# A nanobody against a phosphohistidine phosphatase

Let us begin with a glutamate, the only acidic residue in our site and the only one on a loop rather than a helix. It belongs to our target, a phosphohistidine phosphatase from Candidatus Paracaedibacteraceae.

The target sequence: MKKLYIMRHASAVANASNRVSDKERPLNFEGRQQLANLLVSALGLFDEVTHVLCSTATRTKLTSAGLREILPIQTNYQFLDNLYHASAYSILEEVKLLPNEARDVLVIAHNPGVSQFANLANPEMTLAMGTAQIAIYDIHSSDWQALEFSDCQFRKVM

The starting nanobody: QVQLQESGGGLVQAGGSLRLSCAASGSIFSDYSMGWYRQAPGKQRELVAHSGSDGNLKYADSVKGRFTISRDNAKNTVYLQMNSLKPEDTAVYYCNALTIGEGASTLLYWGQGTQVTVSS

Folding the sequences together gives this model.
Amino acid sequence: MKKLYIMRHASAVANASNRVSDKERPLNFEGRQQLANLLVSALGLFDEVTHVLCSTATRTKLTSAGLREILPIQTNYQFLDNLYHASAYSILEEVKLLPNEARDVLVIAHNPGVSQFANLANPEMTLAMGTAQIAIYDIHSSDWQALEFSDCQFRKVM
Amino acid sequence: QVQLQESGGGLVQAGGSLRLSCAASGSIFSDYSMGWYRQAPGKQRELVAHSGSDGNLKYADSVKGRFTISRDNAKNTVYLQMNSLKPEDTAVYYCNALTIGEGASTLLYWGQGTQVTVSS
């Protein structure tokens, strides 16, 4: 069973700062703490991950870098402009472009798209994802190109 | 830099208890994930207990119900209460502190270790 992990980036410097553009906002101290805690709490979770699809924002790139120690060394990283502030539909479209040899996949993106993805995959619930949270889905499709929201079985958030 | 000093190890009979302490200096303690690891002769170092800066706790299955991690941020100290000790708990116990620096690099600090020996 392939898994899809959809993660909201770790906590970042607030938009109210006039020093950096939105795309360039780095992680704040809380975000770095969130990643440090994940290195222990998520140990082993990503052992079968083959691909990381990550938004090109600084905060998502830094989130990806902070998880490197618990991702497999052979992991393919793709940094995609289409994931920057992507809707749930844009996230799905990027996942559908994965090669079929991709096993487990980690997507690192933004709200509201990551929350909308959960809600489209599981219409009976309303989820609001916090920073550094990871929504976990079991994938019930034989290939990535054919993936629909209904093929993404929500398991939990961590 | 964070400096970690473990204490409280020693020799104890099976079924007994020990409390390990790890005092941290040099940085803001509350900002770190703190953990206890152990290494028995000829074995790999393994996680025993973890206290996240977010308050989340994690335990190795082999110690659940017997060991309790706690922290006192005012004293910059993390504790490991070890009850119902078994000979297989014999190991050097290490404290660590973990955070992510700017640029997302892992910053990991270890103590020197304290020996725990459980006799039958």

Every structure and outcome here was computed, and none was confirmed by experiment. Numbering runs sequentially along each chain, without an antibody scheme.

At the outset, the binder's CDR1 and CDR2 met target F29, Q33, N37 and V40. Its CDR3 lay across target R32, L35, A36, L39, L62 and A65, and reached that glutamate, E69. Each mutant was made from the best binder so far, which I will call the incumbent.

## 1. S53->Q, T99->D, T106->R

Under S53->Q in CDR2, with T99->D and T106->R in CDR3, predicted affinity fell sharply. Binder S53 had hydrogen-bonded to target Q33 and N37, while T99 had grazed target A36 and T106 had rested on target E69. The mutant could not be placed reliably, and we cannot single out a culprit.

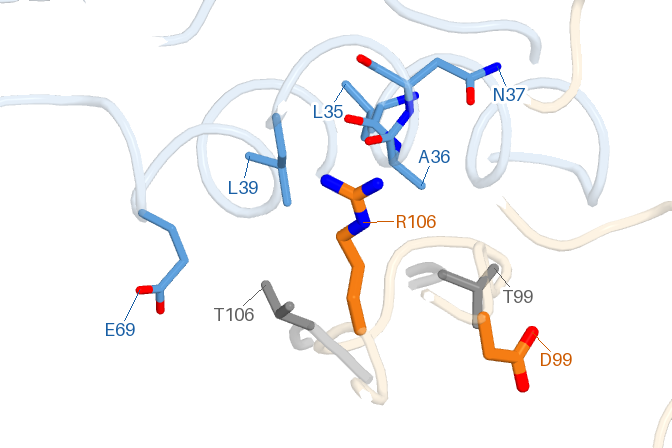
T106->R and T99->D laid onto the earlier pose near target A36, L39 and E69, with old side chains gray, new ones orange and target residues blue. In every panel, a dashed line is a polar contact in that particular model; the text goes by what most predictions agree on, which may be fewer bonds.

## 2. T106->H

The T106->H mutant, modelled with the target, seemed a far weaker binder. Threonine had sat against target E69, and histidine left no dependable pose. This CDR3 position may have had too little room for a ring.

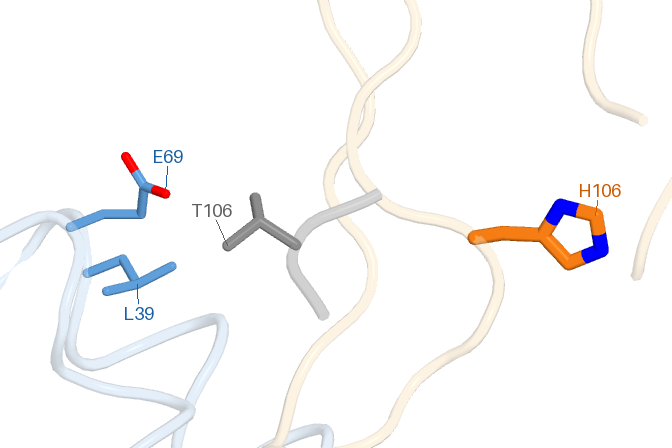
T106->H laid onto the earlier pose, beside target L39 and E69.

## 3. D31->N, S33->A, S53->T

With D31->N and S33->A in CDR1 and S53->T in CDR2, the predicted hold tightened, giving a new incumbent. Binder N31 stayed on target F29, while T53 kept the hydrogen bonds to target N37 and now packed against target Q33. Binder positions 33 and 54 lost their bonds to that asparagine. The added methyl or the removed charge may have outweighed those losses.

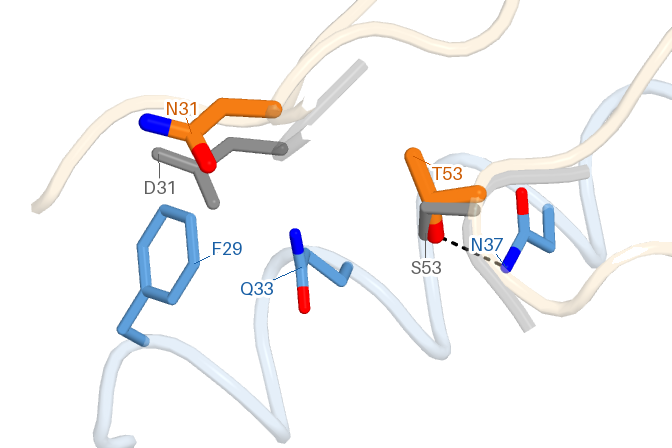
S53->T and D31->N with target F29, Q33 and N37.

## 4. T53->V, L98->K, A104->R

In the mutant carrying T53->V, L98->K and A104->R, predicted recognition was far poorer, and no credible pose emerged. In CDR3, L98 had covered target A36 and L39, and A104 had met target L62 and A65. Burying charges on such nonpolar surfaces was probably costly, though valine also removed a hydroxyl beside target N37.

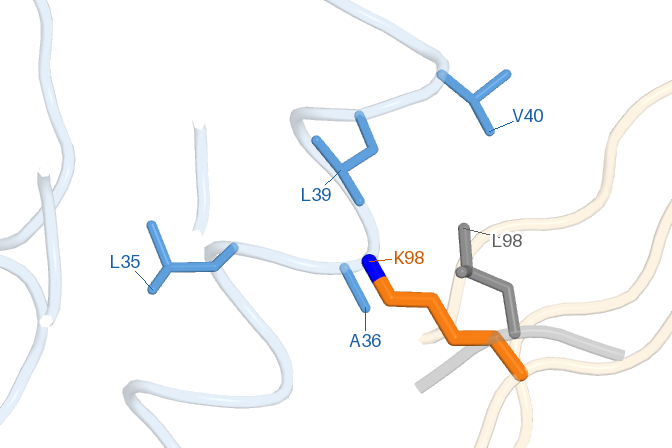
L98->K laid onto the earlier pose, among target L35, A36, L39 and V40.

## 5. A104->S, T106->A

For A104->S and T106->A in CDR3, the computed change in binding was a large decrease, with the pose left uncertain. Serine brought a hydroxyl where alanine had met target L62 and A65. Binder T106, which by now leaned on target L39, was shortened. Either mutation could have weakened the nonpolar packing.

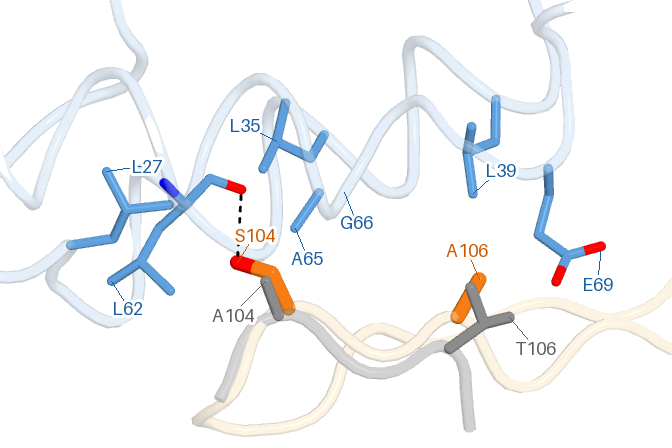
A104->S and T106->A with target L39, L62, A65 and E69.

## 6. N31->S

Under N31->S, predicted affinity held about steady, and the incumbent kept its asparagine. Both side chains lay against target F29, which suggested that either small, neutral residue suited this part of CDR1.

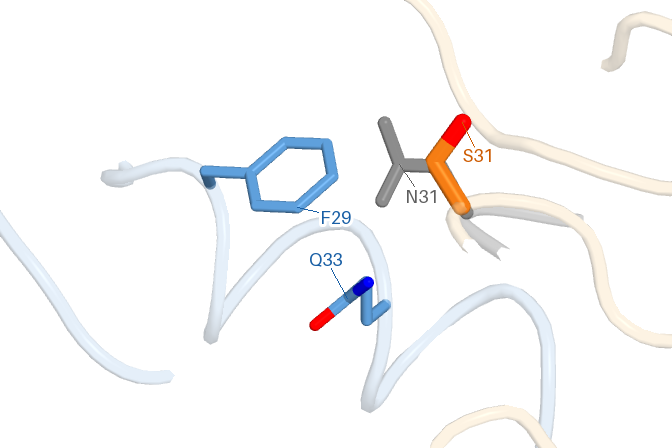
N31->S beside target F29 and Q33.

## 7. H50->N, G52->A, G101->Y

Modelled with H50->N and G52->A in CDR2 and G101->Y in CDR3, the nanobody seemed a much weaker binder. Its H50 had pressed on target V40, and the glycines had skimmed target N37 and R32, respectively. Lost packing or crowded loops were plausible causes, but there was no trustworthy pose to check.

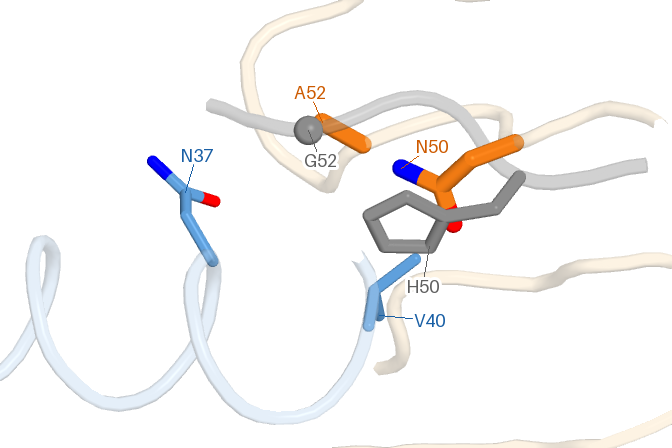
H50->N and G52->A with target N37 and V40.

## 8. A33->T, H50->I

With A33->T in CDR1 and H50->I in CDR2, the predicted hold loosened. Isoleucine still met target V40, and threonine traded a faint contact with target N37 for faint ones with A36 and V40. Notice that binder K58 lost its hydrogen bond to the target V40 backbone, so the branched side chains may have disturbed their neighbours.

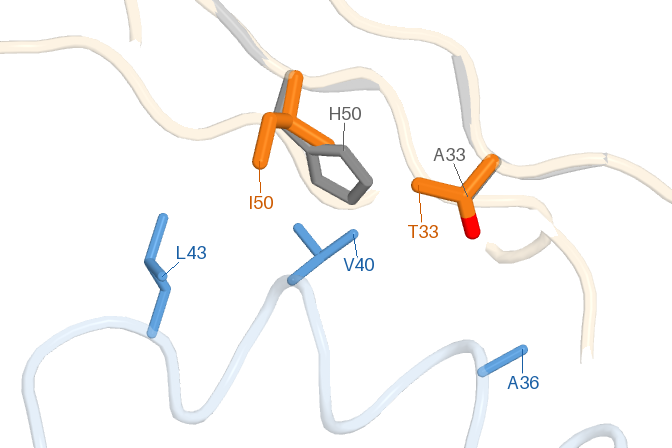
H50->I and A33->T near target A36, V40 and L43, with the old binder laid onto the new pose.

## 9. L108->R

In the L108->R mutant, predicted recognition was far better, and it became the incumbent. Leucine at this CDR3 position had made no lasting contact, whereas arginine formed a salt bridge with target E69. Here the mutation came alone, so we can credit it: a long, positive side chain apparently gave the glutamate a partner.

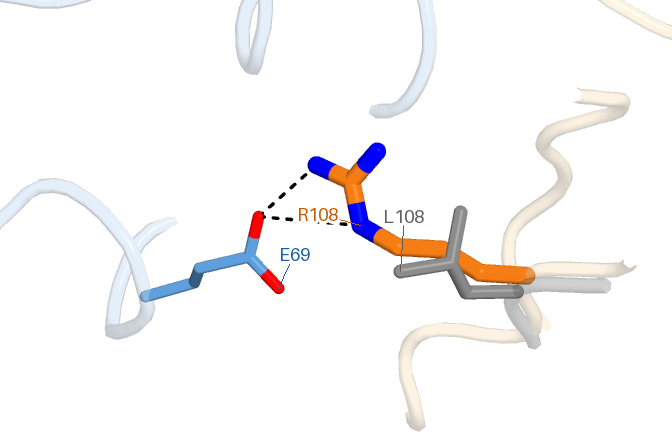
L108->R with target E69.

## 10. G101->E, T106->R

For G101->E and T106->R in CDR3, computed binding dropped steeply. You might have expected glutamate to pair with target R32, which glycine had brushed, or arginine to find target E69. Yet no convincing complex appeared. Binder T106 had rested on target L39, and every mutant replacing it had fared badly, suggesting a close fit for threonine.

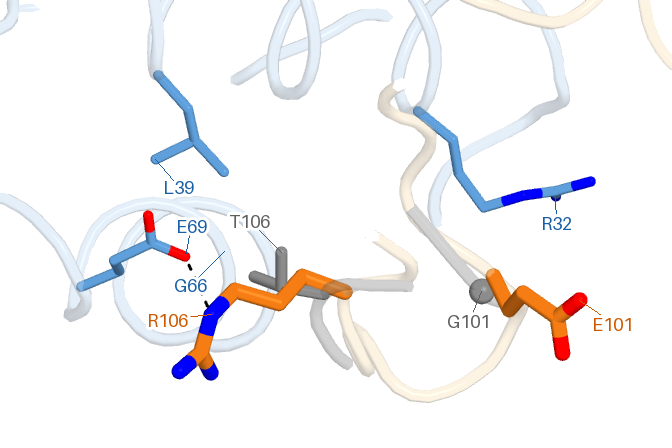
T106->R and G101->E with target R32, L39 and E69.

## 11. N31->D, T53->S

Under the reversions N31->D and T53->S, predicted affinity went down. Aspartate still met target F29, and serine still bonded to target N37, but the packing on target Q33 disappeared. The cost could have come from losing the methyl in CDR2, from placing a negative charge against an aromatic ring, or both.

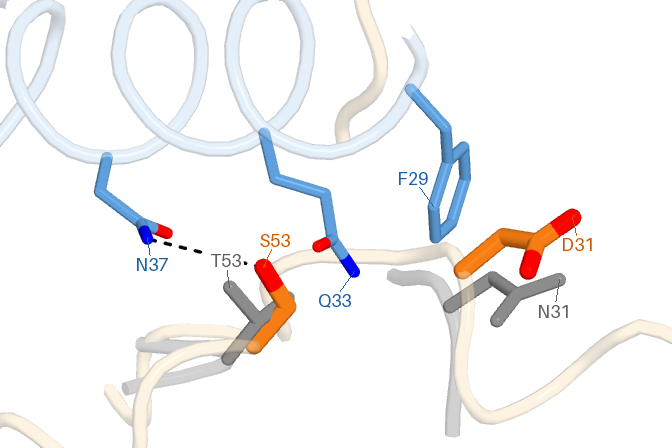
T53->S and N31->D with target F29, Q33 and N37.

## 12. K58->I, G101->S

The mutant with K58->I in CDR2 and G101->S in CDR3 was modelled as a stronger binder and took over as incumbent. Isoleucine gave up lysine's hydrogen bond to the target V40 backbone but lay against both V40 and S41. Serine, like glycine, only grazed target R32. The contacts pointed toward isoleucine's broader packing, though this pair alone could not settle it.

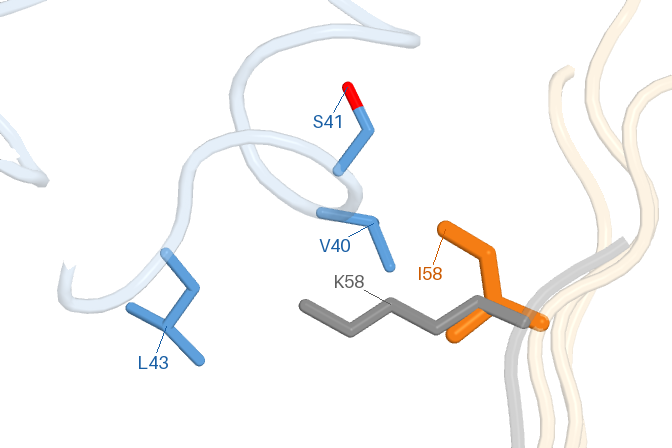
K58->I with target V40, S41 and L43.

## 13. I58->K, R108->F

With I58->K and R108->F, the predicted hold became much looser. Lysine bonded to the target backbone at V40 and S41, while phenylalanine lost the salt bridge to target E69 and found no stable partner. That missing charge pair probably mattered, although removing isoleucine may have added to the damage.

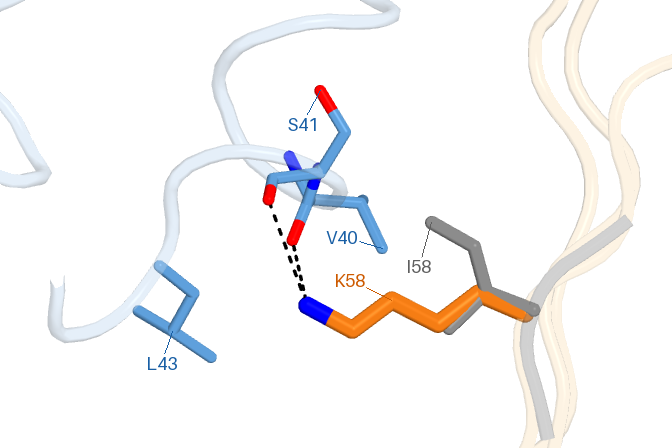
I58->K with target V40, S41 and L43.

## 14. S101->Y

In the S101->Y mutant, predicted recognition was much poorer. Tyrosine made only glancing contact with target R32, as serine had, so its own contacts did not explain the drop. Target L39, however, switched partners from binder T106 to I100, hinting that the bulky ring had shifted CDR3.

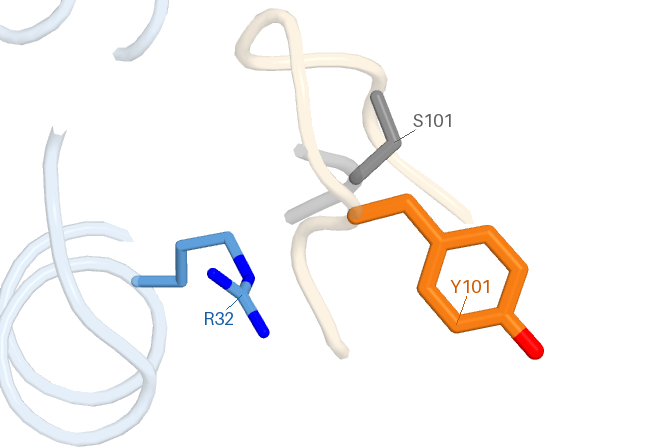
S101->Y beside target R32.

## 15. N31->D, R108->L

For N31->D and R108->L, the computed result was a large decrease in binding. Aspartate remained on target F29, but leucine could not keep the salt bridge to target E69, and binder T53 lost its hydrogen bonds to target N37. A new hydrogen bond from binder T106 to the glutamate apparently fell short of compensating.

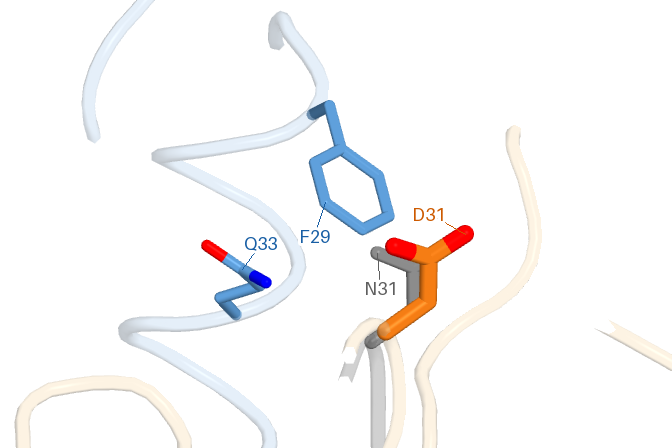
N31->D beside target F29 and Q33.

## 16. A33->V, H50->F, D54->F

Under A33->V in CDR1, with H50->F and D54->F in CDR2, predicted affinity declined. Binder positions 33 and 54 had scarcely reached target N37. Now V33 met target A36 and N37, F54 covered target E30, Q33 and Q34, and F50 touched target N37 as well as V40. But binder I58 slipped off that valine, and covering polar groups with nonpolar ones may have carried a cost.

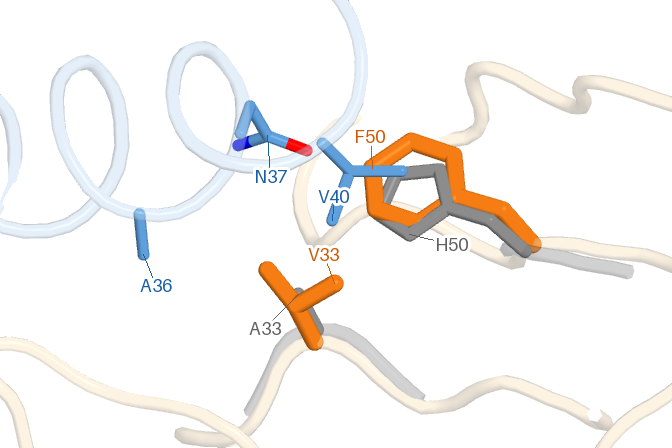
H50->F and A33->V with target A36, N37 and V40.

## What the target wanted

The best design was mutant 12, predicted to bind far better than the start, with a confidently modelled interface. It carried D31->N, S33->A, S53->T, K58->I, G101->S and L108->R.

Its sequence: QVQLQESGGGLVQAGGSLRLSCAASGSIFSNYAMGWYRQAPGKQRELVAHSGTDGNLIYADSVKGRFTISRDNAKNTVYLQMNSLKPEDTAVYYCNALTISEGASTLRYWGQGTQVTVSS

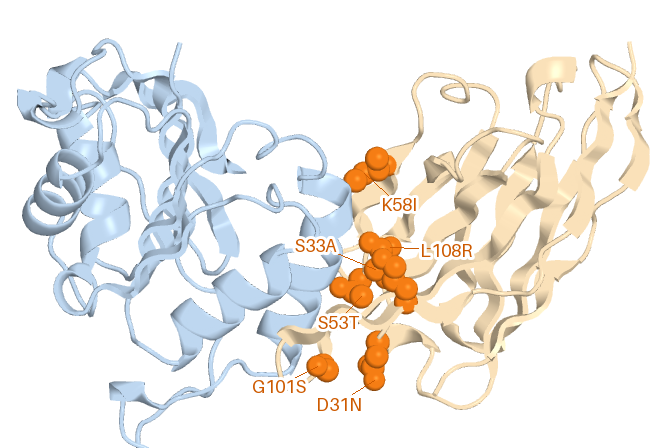
The final complex, with the target pale blue, the binder pale orange and side chains that differ from the start as orange spheres.

So what should you take away? The predictions favored arginine at binder position 108, paired with target E69. They favored keeping binder L98, I100, A104 and T106 over the nonpolar patch of target L35, A36, L39, L62 and A65. They also favored a small neutral residue at binder position 31 against target F29, T53 bonding to target N37, and H50 and I58 on target V40, though these preferences rested mostly on combined mutations.

They disfavored replacing binder T106 or putting bulk at 101. Less cleanly, they disfavored charged or polar residues at binder positions 98 and 104, and larger nonpolar ones around target N37, where more contact did not bring better predicted binding.